# Mutations in a minibinder against a DUF86 domain-containing protein

The starting design was a 65-residue minibinder, two helices joined by a loop, that lay against a largely helical surface of a DUF86 domain-containing protein from Armatimonadota. All structures and outcomes described here were computed rather than measured, and real binding may differ.

Target sequence: MRPETAAALFDMSRAAERIAEVMYGVTLEGFRSQWIIQSAVERQFEILGEALVRVREFERPIYERIPDAAKIIGLRNIIIHGYDSVDPAILWAIVEDRLGELRALLEALLEEARKQGL

Starting design: SKERKERLKKKLEKVKAEILARILDLAEDMGNEDSEVSEEEFDRRMKAIQKLGKLYYNVAMAILQ

Folding the sequences together gives this model.
């Protein structure tokens, strides 16, 4: 694994962890009513998607091991280019249903990097 | 009844999962590196995603009640 890829994976893992931390104990209704938390989560999804683009650029075989990669990049493109703010329910749904799996995959990839001295 | 309410919640969980899957499919098309989506098509997909987000919320709230 290239050092640039490992650094991008670390940035992704850190962003995903920050999302999990701010969402801990937060209900769907709580999330919808708290624009500050919404803004923080949106920013972390932007960081996550940008880092994922770097993984694709630096090491395509690693990118192809991330099953929702194009969906995450698409979400980032919607957030930065978007006509309006993304509906908070969409962000909630992704966090609730998909973030745990992504975090586990990133941990596995980062463990591979650590075994290579990265 | 409690049993009827529980069967309804199971059906709503499936609907909720299907809505999220559709949202993510629309987002995937916008994340592909070879995508040359027109502004008109982008706006159509954004509007569809926003409608699905509102639907997701309504289904999620119905489950929680």

The binder's first helix set L20, I23, L24, A27 and M30 along a surface that included target residues K71, G74, I78, I90, A93 and I94. From the binder's loop, E33 formed salt bridges with target R56 and R60. On its second helix, F42 and M46 met target H81 and I78, while Y57 and M61 lay near target E29.

## G53K

Binder G53, in the second helix, made only glancing contact with target D87, A89 and I90. Its mutation to lysine was predicted to be very harmful, and glycine was retained. The mutant could not be placed on the target with confidence, so its contacts were unknown. Glycine has no side chain, and there may have been no room for a long one here.

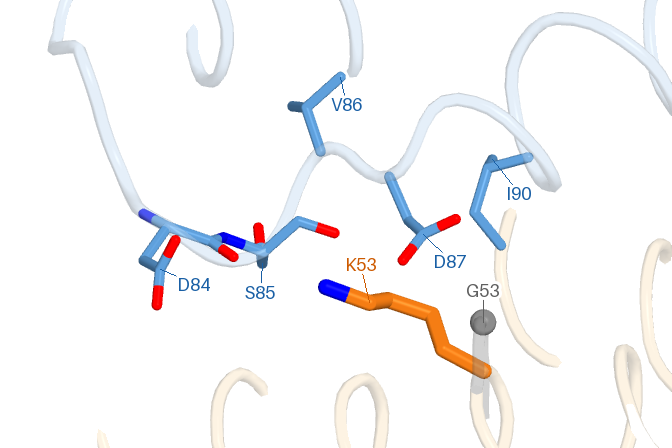
G53K is shown with the old residue in gray, the new side chain in orange, and target D84, S85, V86, D87 and I90 in blue. In every panel, a dashed line is a polar contact in that particular model; the description keeps to bonds found in a majority of the models.

## E6K

The mutation E6K reversed a charge early in the binder's first helix, where the glutamate had no lasting contact with the target. Computed binding stayed about level, and the mutation was not kept. The lysine found no steady partner either, which suggested that the position lay too far from the interface for its charge to matter.

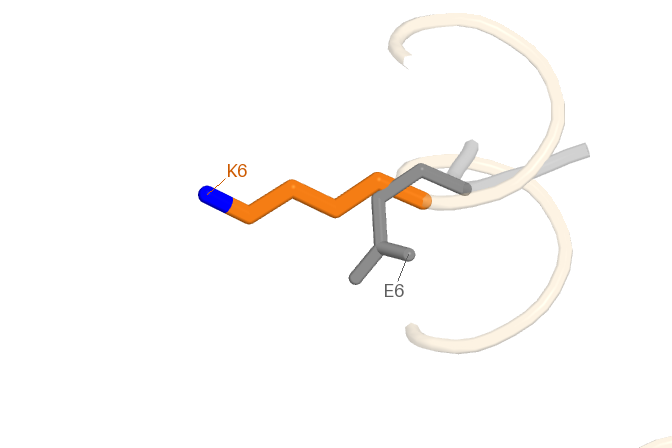
E6K is shown, with no target residue near enough to be drawn.

## K54A

In the second helix, binder K54 brushed target D87. Shortening it to alanine was predicted to be harmless but brought no gain, so the lysine stayed. The alanine brushed the same aspartate. Although lysine and aspartate can form a salt bridge, this loosely associated pair apparently contributed little.

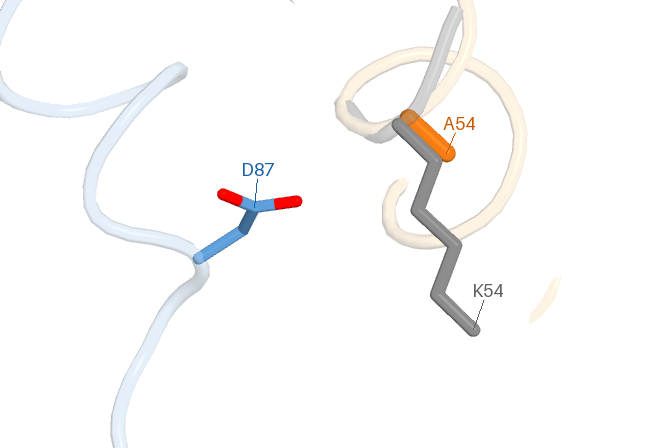
K54A is shown beside target D87.

## Q50V

Binder Q50, in the second helix, lightly touched target D84, S85 and D87 before it was replaced by valine. This design underperformed the starting design in silico and was set aside. The valine kept only a faint contact with target S85. A short, branched hydrocarbon probably suited this polar stretch less well than glutamine, whose amide can both donate and accept hydrogen bonds.

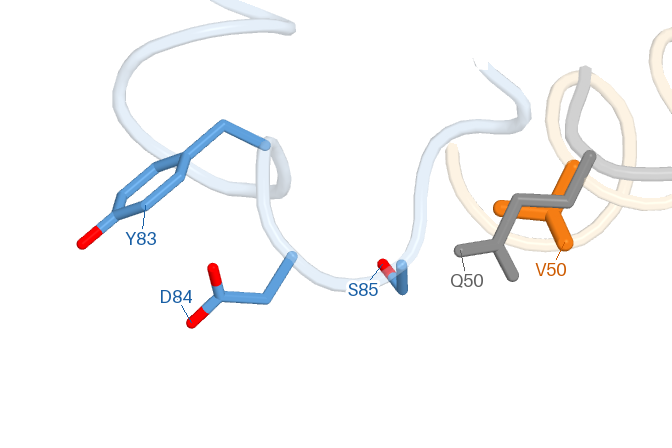
Q50V is shown with target Y83, D84 and S85.

## G31D

At the end of the first helix, binder G31 skimmed target R56, A70, I73, G74 and N77. Aspartate in its place left computed binding essentially unchanged and was not adopted. The new residue grazed target R56 and N77, while binder M30 lost its backbone hydrogen bond to target N77 and binder E33 no longer rested against target R56. A negative charge near that arginine may have offset these losses, although the aspartate formed no salt bridge.

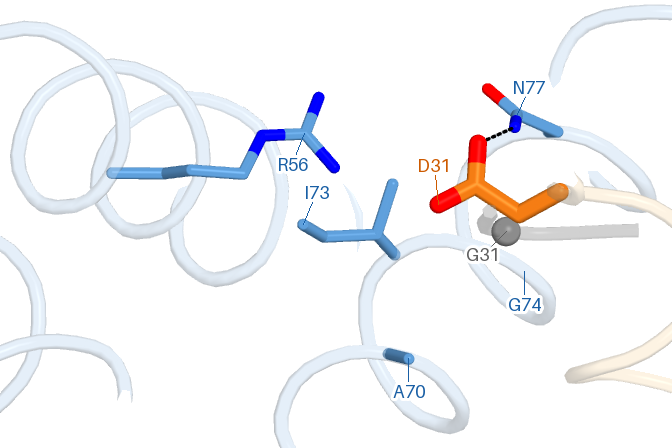
G31D is shown among target R56, A70, I73, G74 and N77.

## L24A

Binder L24 projected from the first helix against target K71, I94 and R98. When it was cut back to alanine, computed binding went down, so leucine was kept. The alanine reached only target K71, and a new contact between binder I49 and target I78 did not make up the difference. Leucine's length probably let it cover both the isoleucine and the hydrocarbon stems of the basic side chains.

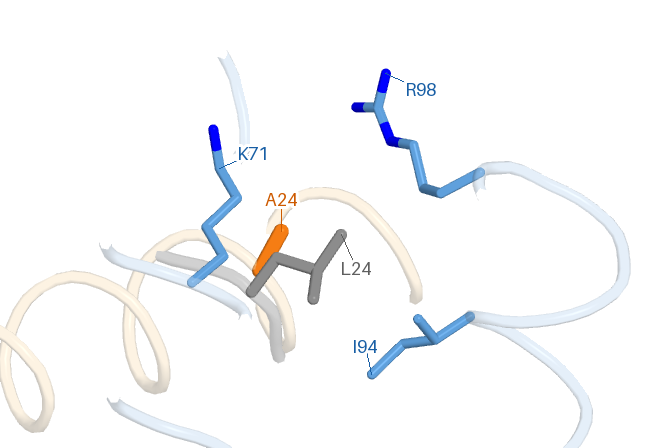
L24A is shown with target K71, I94 and R98.

## G31L

Leucine was next placed at binder G31, the glycine that lay lightly against the target surface around R56, G74 and N77. The mutation was computed to be unfavorable and was dropped. The leucine settled on target N77, binder L20 gained contact with target I94, and binder E28 formed a salt bridge with target K71.

As with aspartate, binder M30 lost its hydrogen bond and binder E33 its packing against target R56, but here the salt bridge from E33 to target R60 went too. Either side chain seemed to disturb the end of the helix, and leucine had no charge with which to compensate.

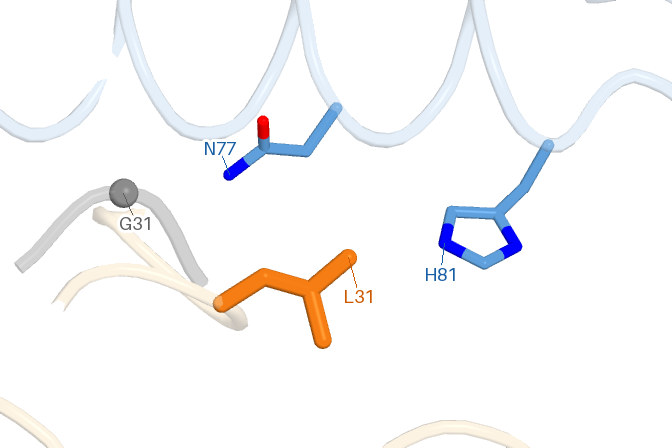
G31L is shown with target N77 and H81, the old binder superimposed on the new pose.

## Q50M

Methionine replaced binder Q50, the glutamine at the fringe of target D84, S85 and D87. Computed binding fell, and the starting design remained the best so far. The methionine only grazed target Y83 and D87. Because it has roughly glutamine's reach and flexibility, the loss it shared with valine pointed to the missing polar amide more than to side-chain length.

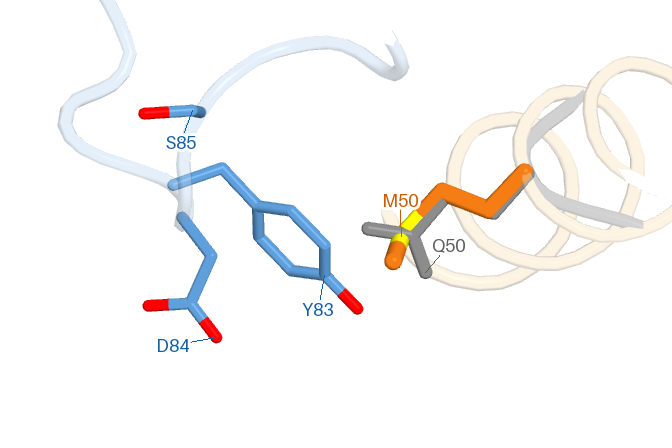
Q50M is shown near target Y83, D84 and S85.

## A60W

Late in the second helix, binder A60 just reached target L28. A design with tryptophan here underperformed in silico by a wide margin and was discarded. The indole ring lay against target L28 and W92, but binder M61 lost its contact with target E29. The ring may have been too bulky for this end of the helix to seat properly, despite the hydrophobic contact it added.

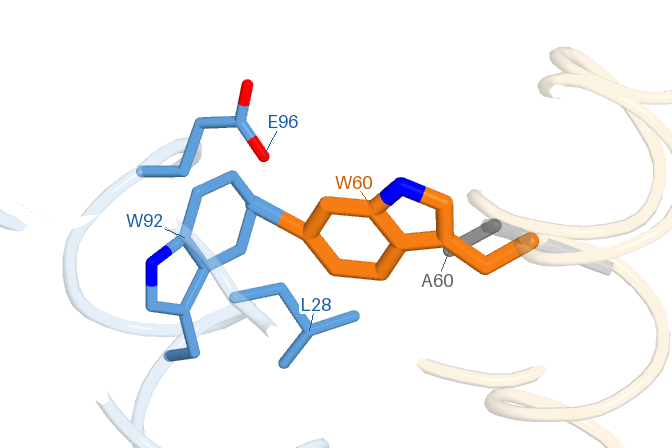
A60W is shown with target L28, W92 and E96.

## A60I

The same binder alanine, in marginal contact with target L28, was then changed to isoleucine. This was predicted to be harmful, though less so than tryptophan, and alanine stayed. The isoleucine pressed on target L28, and binder M61 again parted from target E29. Together the two designs suggested a confined space in which the penalty grew with side-chain size.

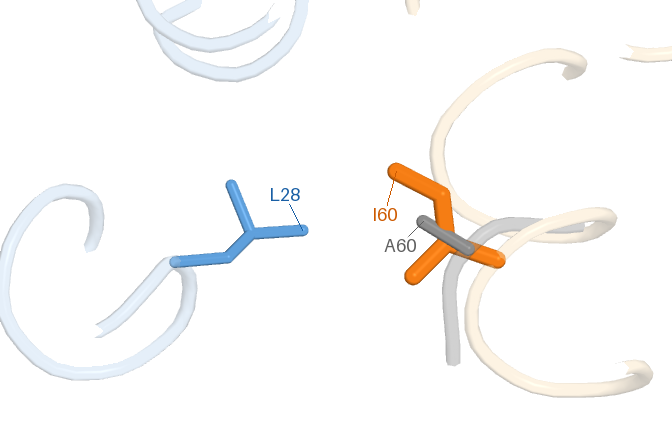
A60I is shown beside target L28.

## Y57E

Binder Y57, in the second helix, lay across target L28, E29 and R32 and formed a hydrogen bond with that glutamate. On mutation of the tyrosine to glutamate, computed binding dropped sharply, and the change was rejected. Of those partners only R32 remained, now joined by a salt bridge, and binder E28 gained another with target K71. The ion pairs apparently could not replace the aromatic surface and hydrogen bond, and the new charge may also have been repelled by target E29.

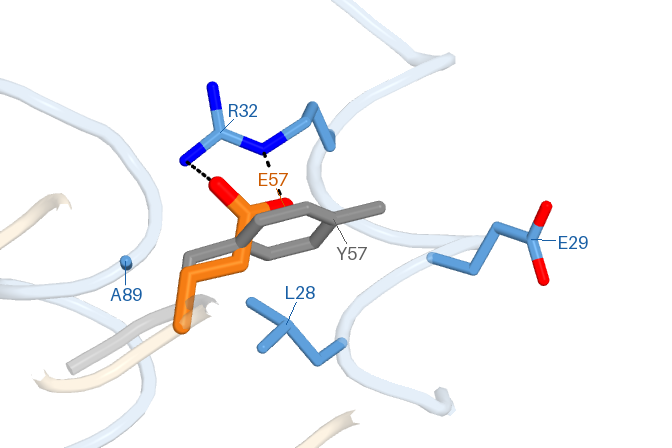
Y57E is shown with target L28, E29, R32 and A89.

## L20V

In the first helix, binder L20 rested on target A93 and D97. The design with valine here outperformed the starting design in silico and became the best design so far, so later designs carried L20V. The valine kept both partners and added target I94 and R98. Elsewhere, binder I49 met target I90 and binder M61 met target L28. Broader contact from a smaller residue suggested that the shorter side chain let both helices settle more snugly.

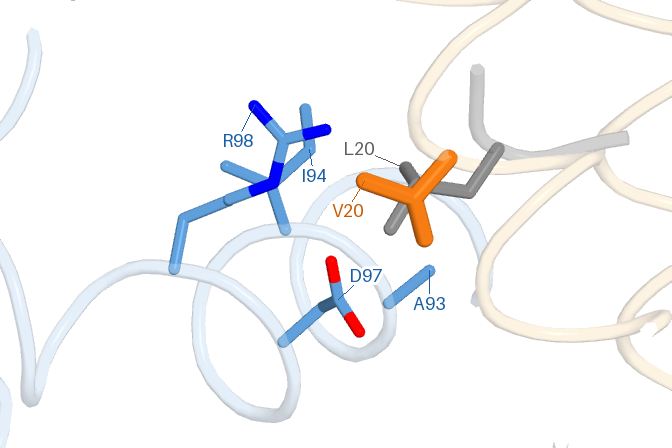
L20V is shown with target A93, I94, D97 and R98.

## G53A

Binder G53, in faint contact with target D87, A89 and I90, was given a methyl group by mutation to alanine. Relative to the L20V design this was computed to be unfavorable, and it was not kept. The alanine bore on target D87 and I90, but binder I23 lost target I90 and binder M61 lost target L28. Even a methyl group seemed to prop the surfaces apart, consistent with the much larger penalty for lysine.

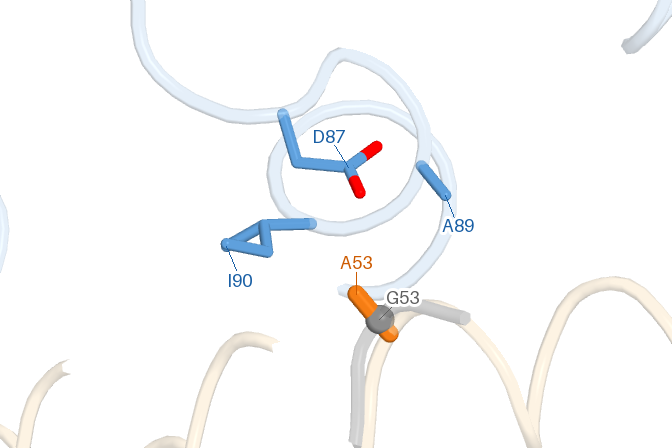
G53A is shown with target D87, A89 and I90.

## K54R

Arginine replaced binder K54, preserving the positive charge that hovered near target D87. The design performed about as well in silico as the best design so far, which was retained. Like lysine and alanine, arginine made only slight contact with the aspartate. The similar showing of all three implied that neither charge nor length counted for much here.

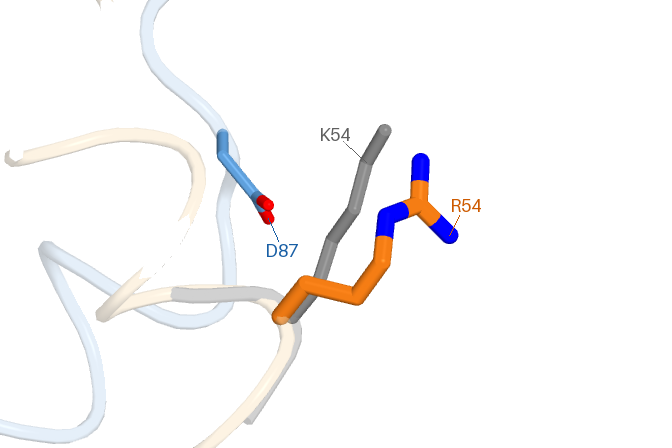
K54R is shown beside target D87.

## M61L

Near the end of the second helix, binder M61 leaned on target L28 and E29 in the best design so far. Exchanging it for leucine was predicted to be harmless, with no advantage, and methionine stayed. The leucine merely skimmed target E29. Close packing by this residue therefore seemed dispensable, and its loss in the position 60 mutants was more likely a sign of crowding than the cause of their decline.

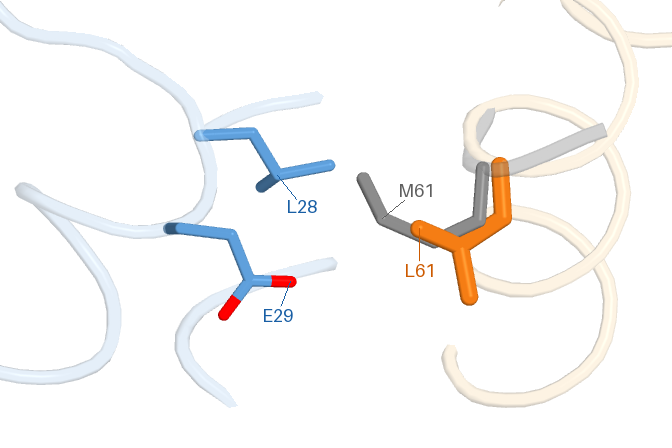
M61L is shown with target L28 and E29.

## I23E

Binder I23, in the first helix, sat against target I90 and was mutated to glutamate. The change was computed to be strongly unfavorable and was abandoned. The glutamate lay against target I90 and I94, and the surrounding contacts shifted. Binder I19, L26 and A27 gained target I90, I78 and K71, respectively, while binder V20 lost target I94, binder Y56 lost target A93, and binder D25 lost a salt bridge to target K71. The likeliest cost was burial of a carboxylate among hydrocarbons, which cannot replace the water it gives up.

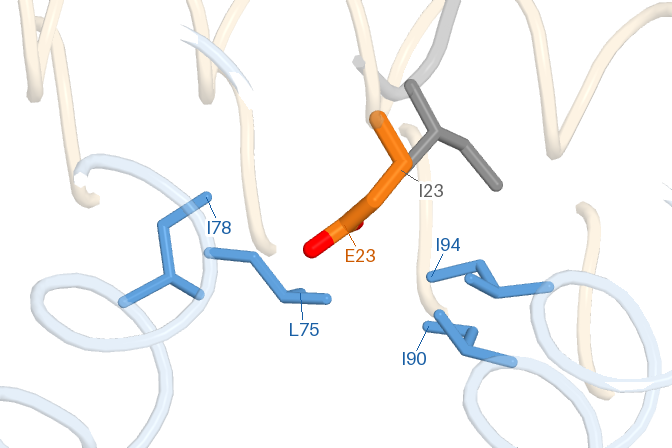
I23E is shown among target L75, I78, I90 and I94.

## M30I

Late in the first helix, binder M30 touched target I78 and made a backbone hydrogen bond to target N77. With isoleucine substituted, computed binding hardly moved, and the mutation was not carried forward. The isoleucine preserved both interactions and also met target G74. A hydrogen bond from the backbone needs no particular side chain, and either hydrophobic residue seemed adequate for the packing.

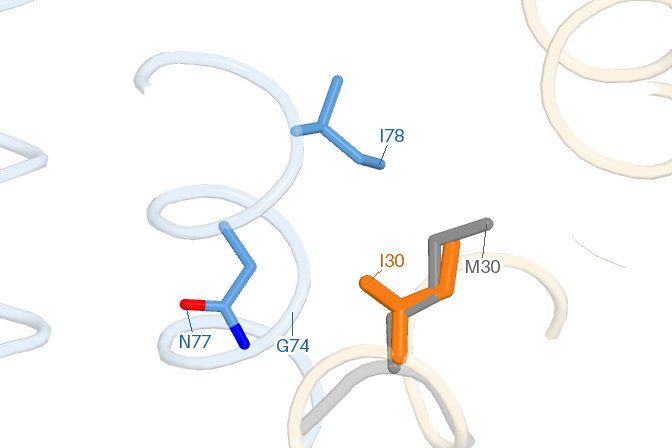
M30I is shown with target G74, N77 and I78.

## D43T

Binder D43, early in the second helix, had a marginal contact with target H81. Threonine at this position was predicted to be neutral, leaving the best design so far unchanged. It made no persistent contact with the target, so the aspartate's brush with the histidine had probably been worth little.

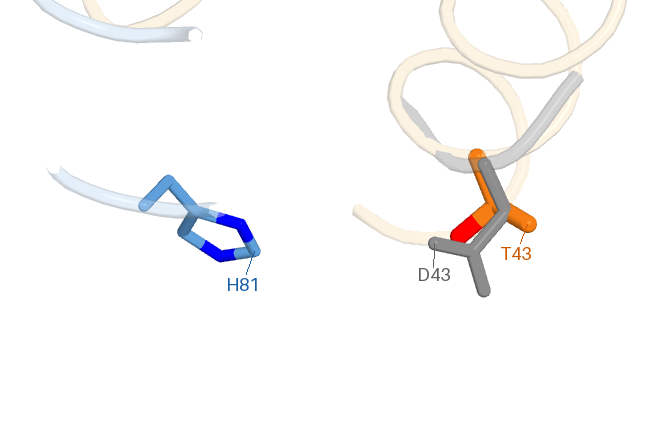
D43T is shown near target H81.

## I19M

Binder I19, in the first helix, had no stable contact with the target before its mutation to methionine. Computed binding went up relative to the L20V design, and the mutation was kept. The methionine reached target I90. A turn away, binder K16 came to rest on target A93 and D97 and formed a salt bridge with target E96. In exchange, binder V20 lost target I94 and D97, and binder L24 also lost target I94. The longer, unbranched side chain probably spanned a gap that isoleucine could not, though the gain may also have come from the accompanying shift in contacts.

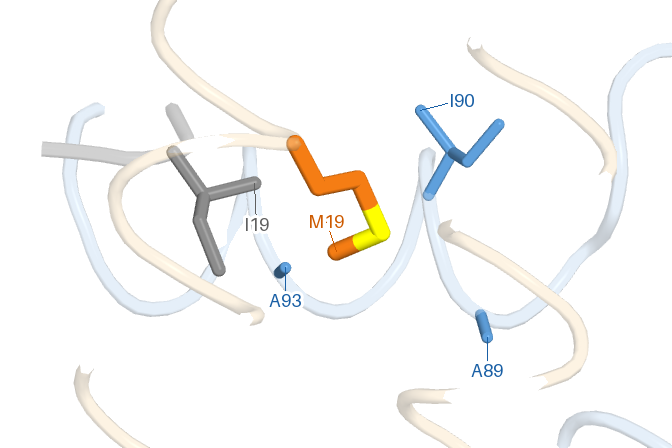
I19M is shown with target A89, I90 and A93.

## The resulting design

The best design overall carried L20V and I19M. It far outperformed the starting design in silico, and its interface was predicted with confidence.

Final sequence: SKERKERLKKKLEKVKAEMVARILDLAEDMGNEDSEVSEEEFDRRMKAIQKLGKLYYNVAMAILQ

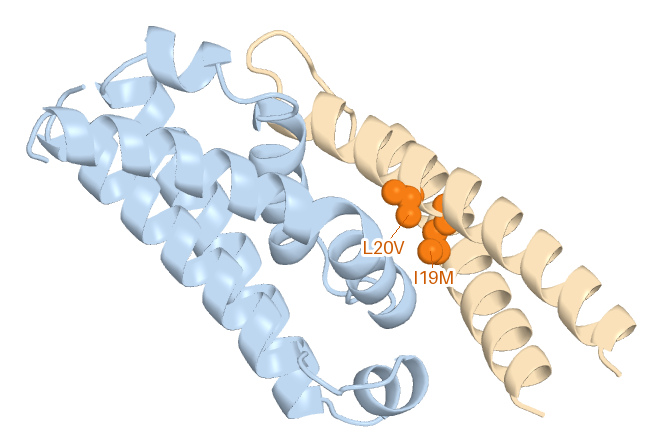
The whole final complex is shown with the target in pale blue, the binder in pale orange, and the side chains changed by I19M and L20V as orange spheres.

## What this target wants from a binder

The predictions favored a hydrophobic face on the first helix, with side chains sized to their sites. That meant a long, flexible residue at binder position 19 to reach target I90, a compact one at 20 over target A93, a nonpolar one at 23 against target I90 and I94, and leucine's reach at 24 toward target K71 and R98. In the final model, binder L26, A27, M30, F42, M46 and I49 extended this face, and an aromatic residue at binder position 57 covered target L28, E29 and R32.

Polar contacts bordered the face. Glutamine was favored at binder position 50, where it ended up hydrogen-bonded to the backbone of target S85 and D87. Binder K16 paired with target E96 and D97, binder E33 with target R56 and R60, and binder E39 with target H81, although none of these was tested by mutation.

The predictions disfavored enlarging binder G53 or A60, placing leucine at 31, trimming L24, making position 50 nonpolar, and putting glutamate at 23 or 57. Binder positions 6, 30, 43, 54 and 61 tolerated the substitutions tried, as 31 did aspartate. Overall, they favored a close fit across both helices, with small residues where the surfaces approached, over extra bulk or a salt bridge gained at the expense of packing.